# Side-chain replacements in a minibinder against FlgC

The site on the bacterial flagellar basal-body rod protein FlgC poses a problem of mixed chemistry. Its helices expose methionines, leucines and other nonpolar side chains among charged and hydrogen-bonding groups, so a partner must cover greasy surface while accommodating polar neighbors.

Target sequence: MDYDSAFQMAASGMSAQRMRMNVIANNIANADSTVSAGGGPYRRRSVVFEAVGRAPRNPVRLDGGRAVGGGVRVAGVVEERNDEKAFTLVYDPGHPQANADGWVLKPNIQVMAEMVNLLDATRAFDANVTMLNNLRQIAAKALEIGRL

Starting binder, 83 residues: MDKEEKEFIAFEGQKISILRKIARRWIKDEKTRDEFRKELDDFEKLVEKMSDDSSPEDQEKLIDLLTKLKAKMKAAVQKEKAS

Backbone model:
């Protein structure tokens, strides 16, 4: 693997973590959204990563996009499709979306968990920045050694 | 400014934007919310200055300062949730 390929792997990791952060922001912004554009409450979204060079048969979430070895890229953004996992019922009979019995269907989103996911994304991004800076230092030292 | 430096600056701007949304939505005390808004305004100015030239030292300092701000905001949101 040449130097430019290593650089592109680290840069793709930065881009992947930025997209993940956008998804986290949407989850936080919509944690109380009982009506969304598609009807019903907002569904939590997550980023699916894949190792470079292979499409997974069953998408598997890596540990916060902190892949070890080769590069990662975003395979897609998925919503939680299981209604029992996607939503929670809250008794709030004054709510405009309350049913006849006074219950509101709300997104099942834990803001503190989303903040942990935010911290993980920023750490992974910073690690890619450090890797790029190390690659630059290695390249600079190699040019210096090549001098007489 | 090279591509990766642009990515860093864009990422820090997004981080600030997300923290503003968290403070606005999840911190009810107006005084506490205004304090975070002012700190975030200060960080945004730092990011804007770095868009012309950023050293590794400046990048590391900004990362450290925002990491501390994120911890303070997490604690503030937890405290409001407990009360």
């Amino acid at each position: 693997m040449d130097y430019d390929s290593a650089f592109q792997m680290a840069a793709s990791g930065m881009s992947a973590q930025r997209m993940r952060m956008n998804v986290i922001a949407n989850n936080i912004a919509n944690a109380d959204s009982t009506v969304s554009a598609g009807g019903g409450p907002y569904r939590r979204r997550s980023v699916v990563f894949e190792a470079v060079g292979r499409a997974p048969r069953n998408p598997v979430r890596l540990d916060g996009g902190r892949a070890v070895g080769g590069g990662v890229r975003v395979a897609g953004v998925v919503e939680e499709r299981n209604d029992e996992k996607a939503f929670t019922l809250v008794y709030d009979p004054g709510h405009p979306q309350a049913n006849a019995d006074g219950w509101v269907l709300k997104p099942n989103i834990q803001v503190m968990a989303e903040m942990v996911n935010l911290l993980d994304a920023t750490r992974a991004f910073d690690a890619n920045v450090t890797m790029l800076n190390n690659l630059r230092q290695i390249a600079a030292k190699a040019l210096e050694i090549g001098r007489l | 400014m090279d591509k990766e430096e642009k990515e860093f600056i864009a990422f820090e701007g997004q981080k600030i934007s997300i923290l503003r949304k968290i403070a606005r939505r999840w911190i009810k005390d107006e005084k506490t919310r205004d304090e975070f808004r002012k700190e975030l305004d200060d960080f945004e100015k730092l990011v804007e200055k770095m868009s012309d030239d950023s050293s590794p030292e400046d990048q590391e300092k900004l990362i450290d300062l925002l990491t501390k701000l994120k911890a303070k905001m997490k604690a503030a949101v937890q405290k409001e949730k407990a009360s």

All structures here are computer models, and every effect on binding is predicted from them rather than measured. The starting binder, which meets the target mainly through helices 1 and 3, is the first lead. Each variant is made from the current lead and compared with it.

## 1. F to I at position 11 and Q to L at position 14

Together, these helix 1 replacements are predicted to disfavor binding. In the lead, binder F11 lies against target R18, M21, T122 and F125, while binder Q14 contacts target M21 and hydrogen-bonds to target N22. The variant cannot be placed reliably, and neither replacement can be blamed alone.

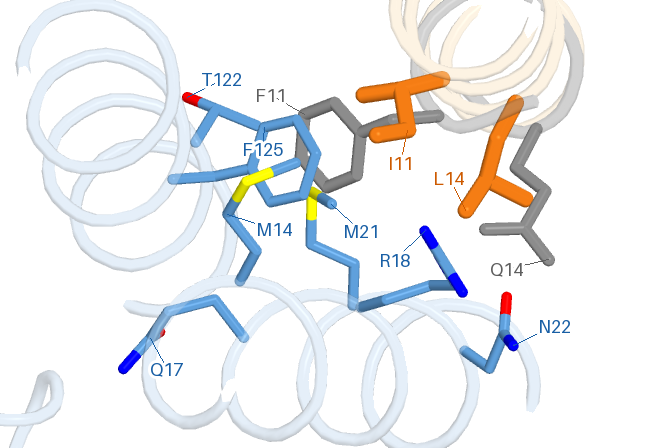
Binder F11 to I and Q14 to L near target R18, M21, N22 and F125, with old side chains gray, new ones orange and target residues blue. The close-ups each come from a single predicted structure, whose polar contacts are dashed; the text goes by what most predictions agree on, which may be fewer bonds.

## 2. Q to D at position 14

With this replacement, the modelled association seems to deteriorate. No dependable pose emerges, but aspartate, shorter and lacking a side-chain hydrogen-bond donor, may be unable to reproduce glutamine's contacts with target M21 and N22.

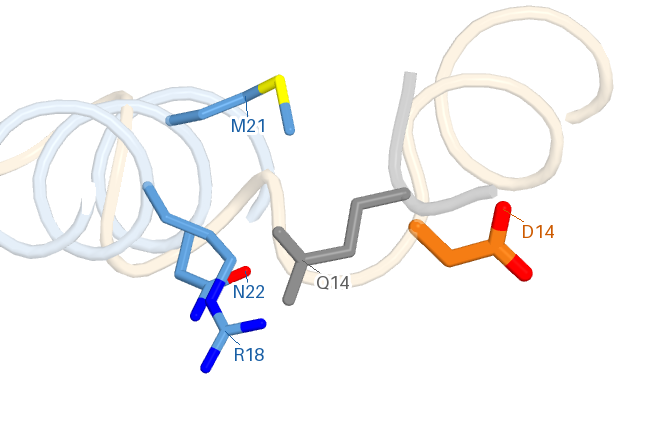
Binder Q14 to D, overlaid on the earlier pose, with target R18, M21 and N22.

## 3. K to I at position 74

Were the binder to take on this helix 3 replacement, the predicted result would be improved binding. Lysine rests against target M112, whereas isoleucine only grazes target M112, M115 and L119. Such light contacts explain little, though a nonpolar side chain plausibly suits this hydrophobic patch better than a charge. This variant becomes the current lead.

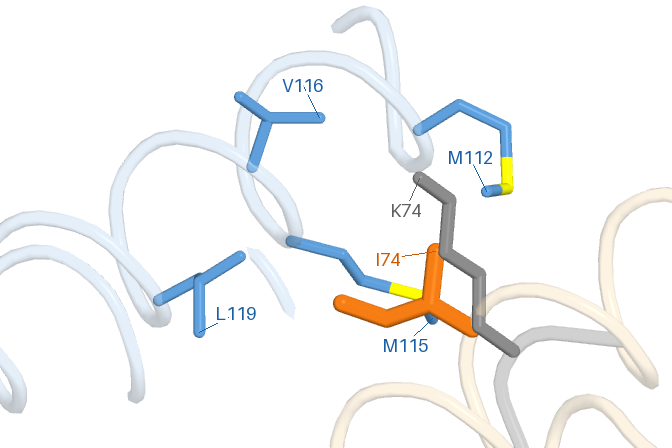
Binder K74 to I, with target M112, M115, V116 and L119.

## 4. Q to M at position 59

The computed verdict on this helix 3 replacement is worsened binding. Glutamine's hydrogen bond to target N133 gives way to glancing contacts with target V129, N133 and R136, probably a poor exchange. Elsewhere, binder K15 gains target M21, but binder F11 and I22 lose target T122 and M115, respectively.

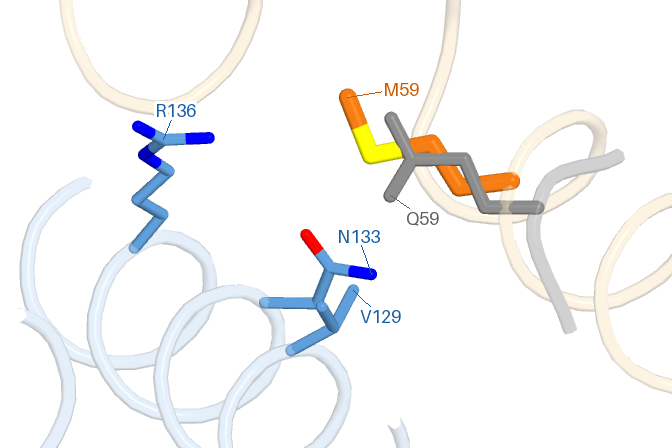
Binder Q59 to M, with target V129, N133 and R136.

## 5. E to H at position 7 and P to S at position 56

This pair is expected to leave the binder holding the target far less tightly. In the lead, binder E7 touches target M14 and hydrogen-bonds to target S15, while binder P56 in helix 3 meets target N133. The variant has no trustworthy pose, and the two effects cannot be separated.

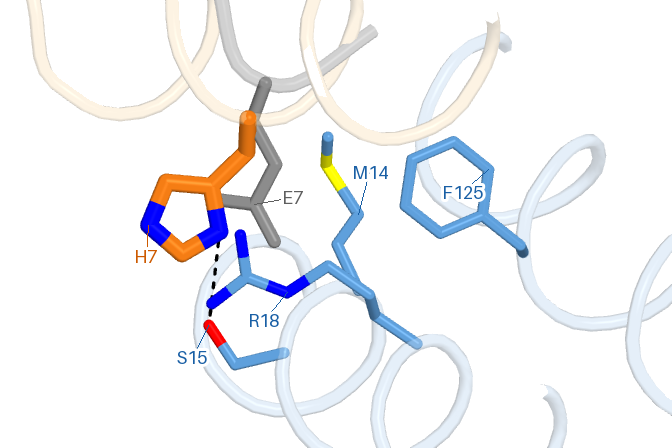
Binder E7 to H, with target M14, S15, R18 and F125.

## 6. Q to D at position 14 and Q to M at position 59

Combined, these replacements disfavor predicted binding. Binder D14 forms a salt bridge with target R18, but gives up glutamine's hydrogen bonds to target R18 and N22 and its contact with target M21, which binder K15 now touches. Binder M59 again lacks the hydrogen bond to target N133. The new charge pair apparently cannot cover these losses.

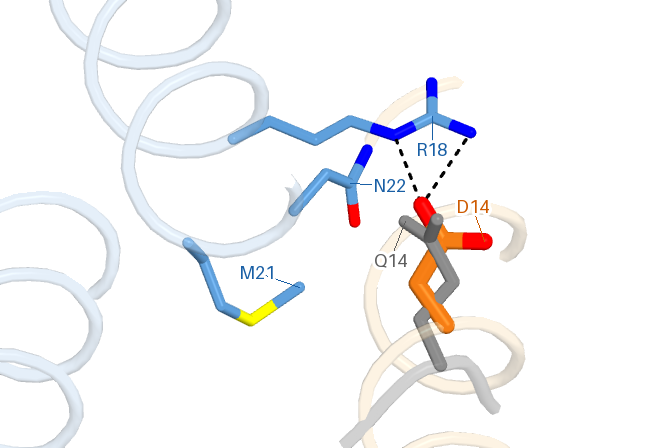
Binder Q14 to D, with target R18, M21 and N22.

## 7. Q to D at position 78

With this replacement late in helix 3, the modelled association seems to hold. Both side chains lean on target M112, suggesting that this contact does not need the amide. The lead keeps glutamine.

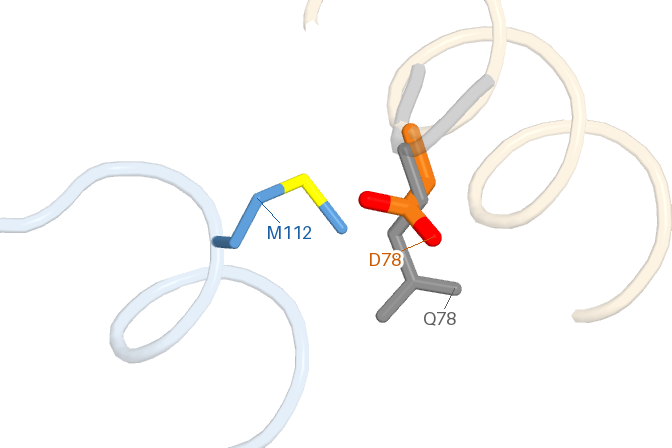
Binder Q78 to D, with target M112.

## 8. F to V at position 8 and V to T at position 77

Were the binder to adopt both, the predicted result would be a large loss of binding. In the lead, binder F8 covers target V129, and binder V77 sits against target M112 and M115. Shrinking the first or making the second polar could weaken nonpolar packing, but there is no reliable pose to show this.

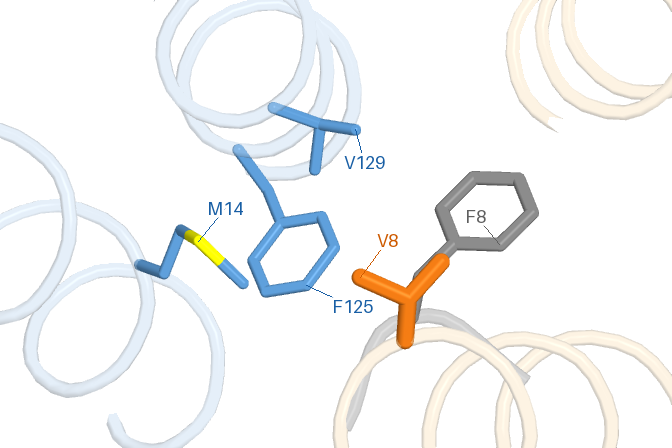
Binder F8 to V, with target M14, F125 and V129.

## 9. K to L at position 15

The computed verdict on this helix 1 replacement is greatly worsened binding. Lysine contacts target T122 and forms a salt bridge with target D126, which leucine cannot supply. That loss may matter in this particular lead, although the variant's placement is uncertain.

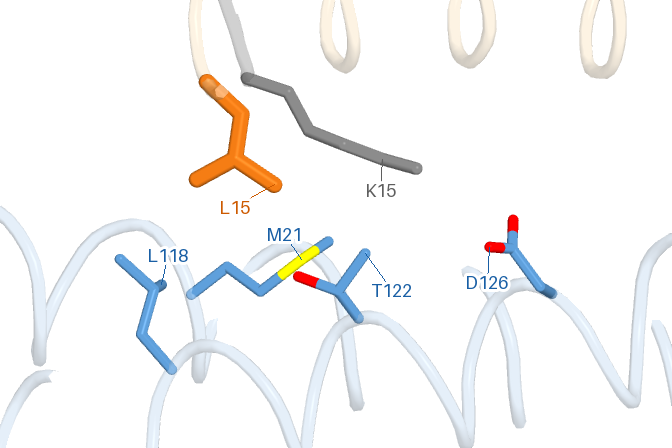
Binder K15 to L, with target M21, L118, T122 and D126.

## 10. F to L at position 8

This replacement is expected to leave the binder far less tightly bound. No credible pose is found. Since leucine is also hydrophobic, the size or flat shape of the ring beside target V129 probably matters.

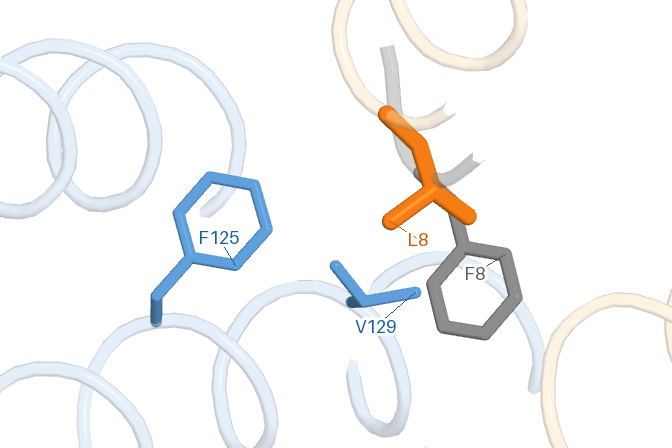
Binder F8 to L, with target F125 and V129.

## 11. E to R at position 7

This charge reversal in helix 1 is predicted to strongly disfavor binding. Glutamate contacts target M14 and hydrogen-bonds to target S15. Arginine might disrupt that bond and repel nearby target R18, though the variant's geometry is unresolved.

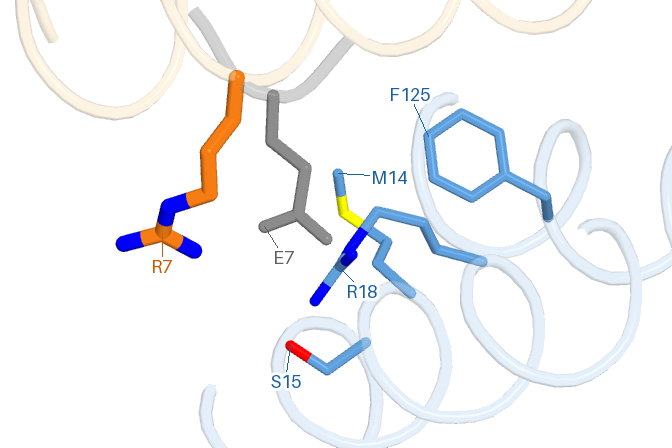
Binder E7 to R, with target M14, S15, R18 and F125.

## 12. R to K at position 20

With this conservative helix 1 replacement, the modelled association seems to improve. Neither side chain touches the target consistently, so contacts do not explain the gain. The variant becomes the current lead.

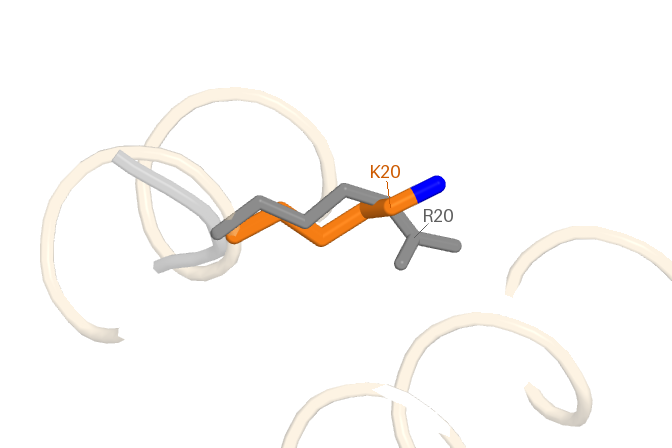
Binder R20 to K, with no target residue close enough to draw.

## 13. K to L at position 15 and K to M at position 21

Were the binder to take on both helix 1 replacements, the predicted result would be a large improvement in binding. Binder L15 loses the salt bridge to target D126, keeps target T122 and adds target M21. At binder position 21, where lysine had no lasting contact, methionine reaches target I28 and A29. Binder R25 also gains target A29.

Leucine at position 15 fares badly alone in variant 9, so the added nonpolar contacts of methionine may be what makes it acceptable here, although the background now also includes binder K20. Both replacements pass into the current lead.

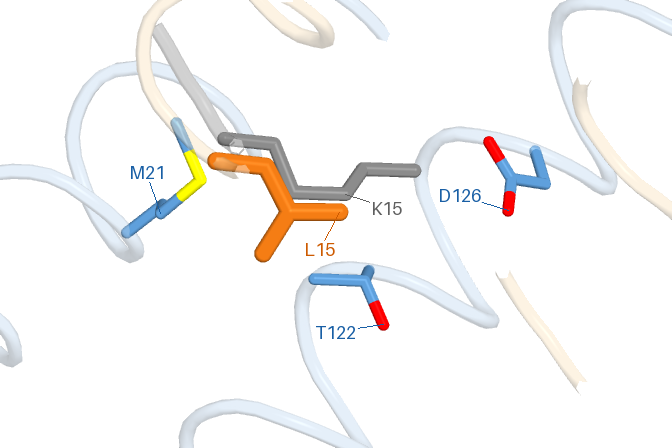
Binder K15 to L, with target M21, T122 and D126.

## 14. I to Q at position 74

The computed verdict on this replacement is greatly worsened binding. Isoleucine by now nestles against target M115 and L119, whereas glutamine merely brushes target M112. Binder W26 loses target M115 and binder E60 loses target T130 and N133, although binder E4 gains a salt bridge to target R136. As in variant 3, this patch appears to prefer a nonpolar partner.

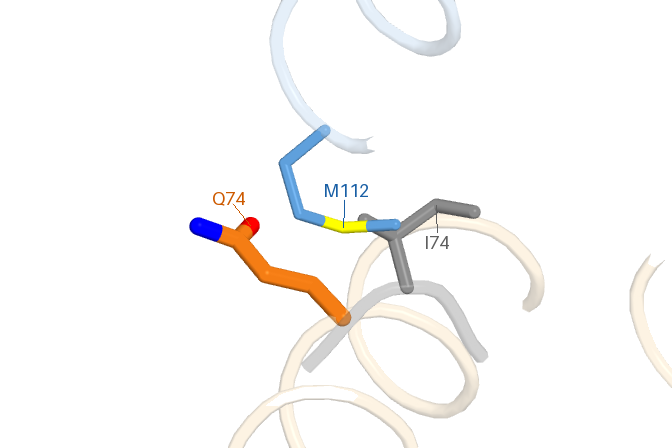
Binder I74 to Q near target M112, with the old binder overlaid on the new pose.

## 15. P to T at position 56

This replacement is expected to leave the binder about as tightly bound. Threonine preserves proline's contact with target N133, and binder E60 loses its packing against target T130 at no evident cost. The lead keeps proline.

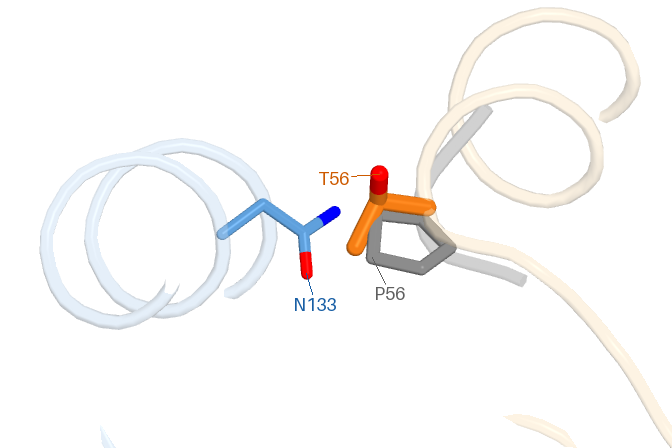
Binder P56 to T, with target N133.

## 16. A to E at position 10

This helix 1 replacement has a neutral influence on predicted binding. Alanine scarcely reaches target R18, while glutamate lies along it and forms a salt bridge. The cost of stripping water from the charges may cancel the benefit. Alanine stays.

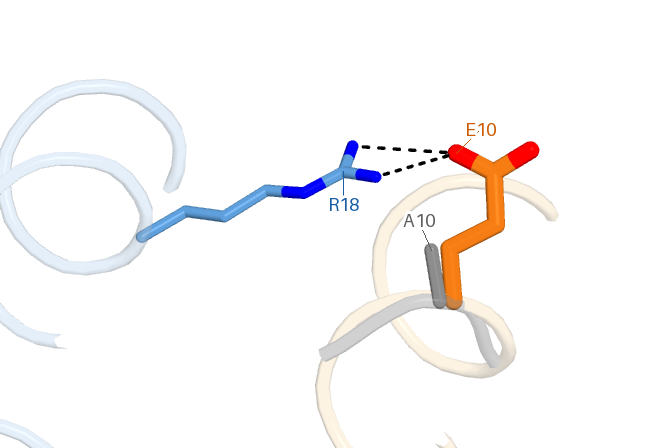
Binder A10 to E, with target R18.

## 17. Q to P at position 59

With this replacement, the modelled association seems to deteriorate. Like methionine, proline forfeits the hydrogen bond to target N133, and it may also distort helix 3. Binder P56 and E60 lose their links to that same asparagine, and binder E7 loses packing against target S15. New salt bridges from binder E4 and E7 to target R136 and R18, and contact between binder I18 and target L118, evidently do not compensate.

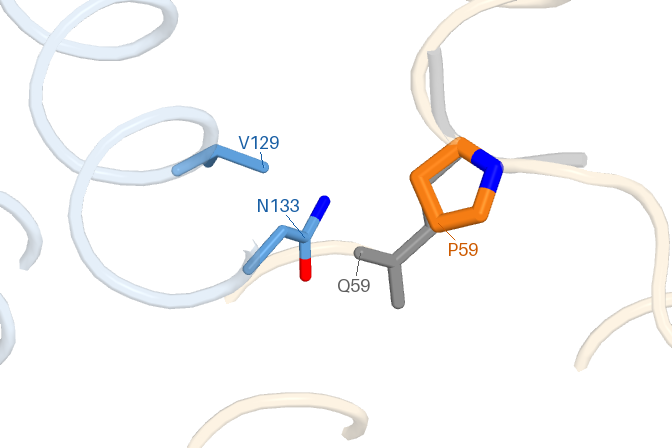
Binder Q59 to P, with target V129 and N133.

## 18. I to L at position 18

Were the binder to adopt this helix 1 replacement, predicted binding would be essentially unchanged. Leucine keeps target A25 and trades target M21 for L118. Binder L15 and W26 gain target L118 and I28, respectively, while binder R25 loses packing against target A29. The nonpolar contacts seem simply redistributed, and isoleucine stays.

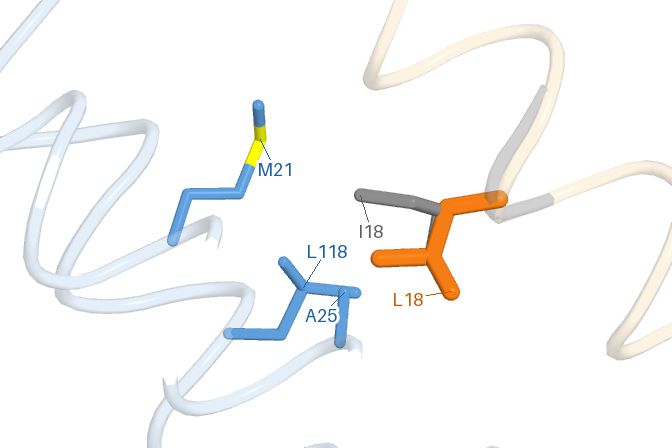
Binder I18 to L, with target M21, A25 and L118.

## The resulting design and what the target favors

Variant 13 is the best overall and is predicted to bind far better than the starting design. It carries K to L at position 15, R to K at position 20, K to M at position 21 and K to I at position 74, and its interface is modelled with confidence.

Final sequence: MDKEEKEFIAFEGQLISILKMIARRWIKDEKTRDEFRKELDDFEKLVEKMSDDSSPEDQEKLIDLLTKLKAKMIAAVQKEKAS

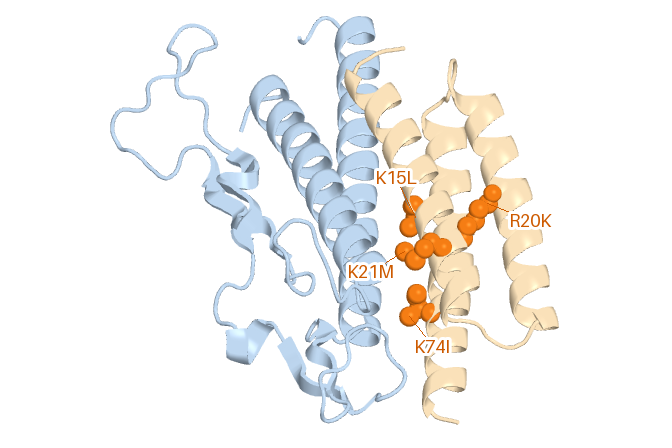
The final complex, with the target pale blue, the binder pale orange and side chains that differ from the start as orange spheres.

The predictions favor broad nonpolar coverage: binder F8 beside target V129, binder I74 against target M115 and L119, and binder L15 and M21 introduced together. Binder F11 and V77 also make nonpolar contacts, though neither is tested alone. Among the binder's polar residues, the models prefer E7 at target S15, Q14 near target R18 and N22, and Q59 at target N133. Binder positions 10, 18, 56 and 78 each tolerate a replacement without gain.

The predictions argue against a smaller aliphatic residue at binder position 8, a positive charge at 7, lysine or glutamine at 74, loss of the amide at 14 or 59, and leucine at 15 on its own. An added salt bridge to target R18 is not in itself enough to improve predicted binding.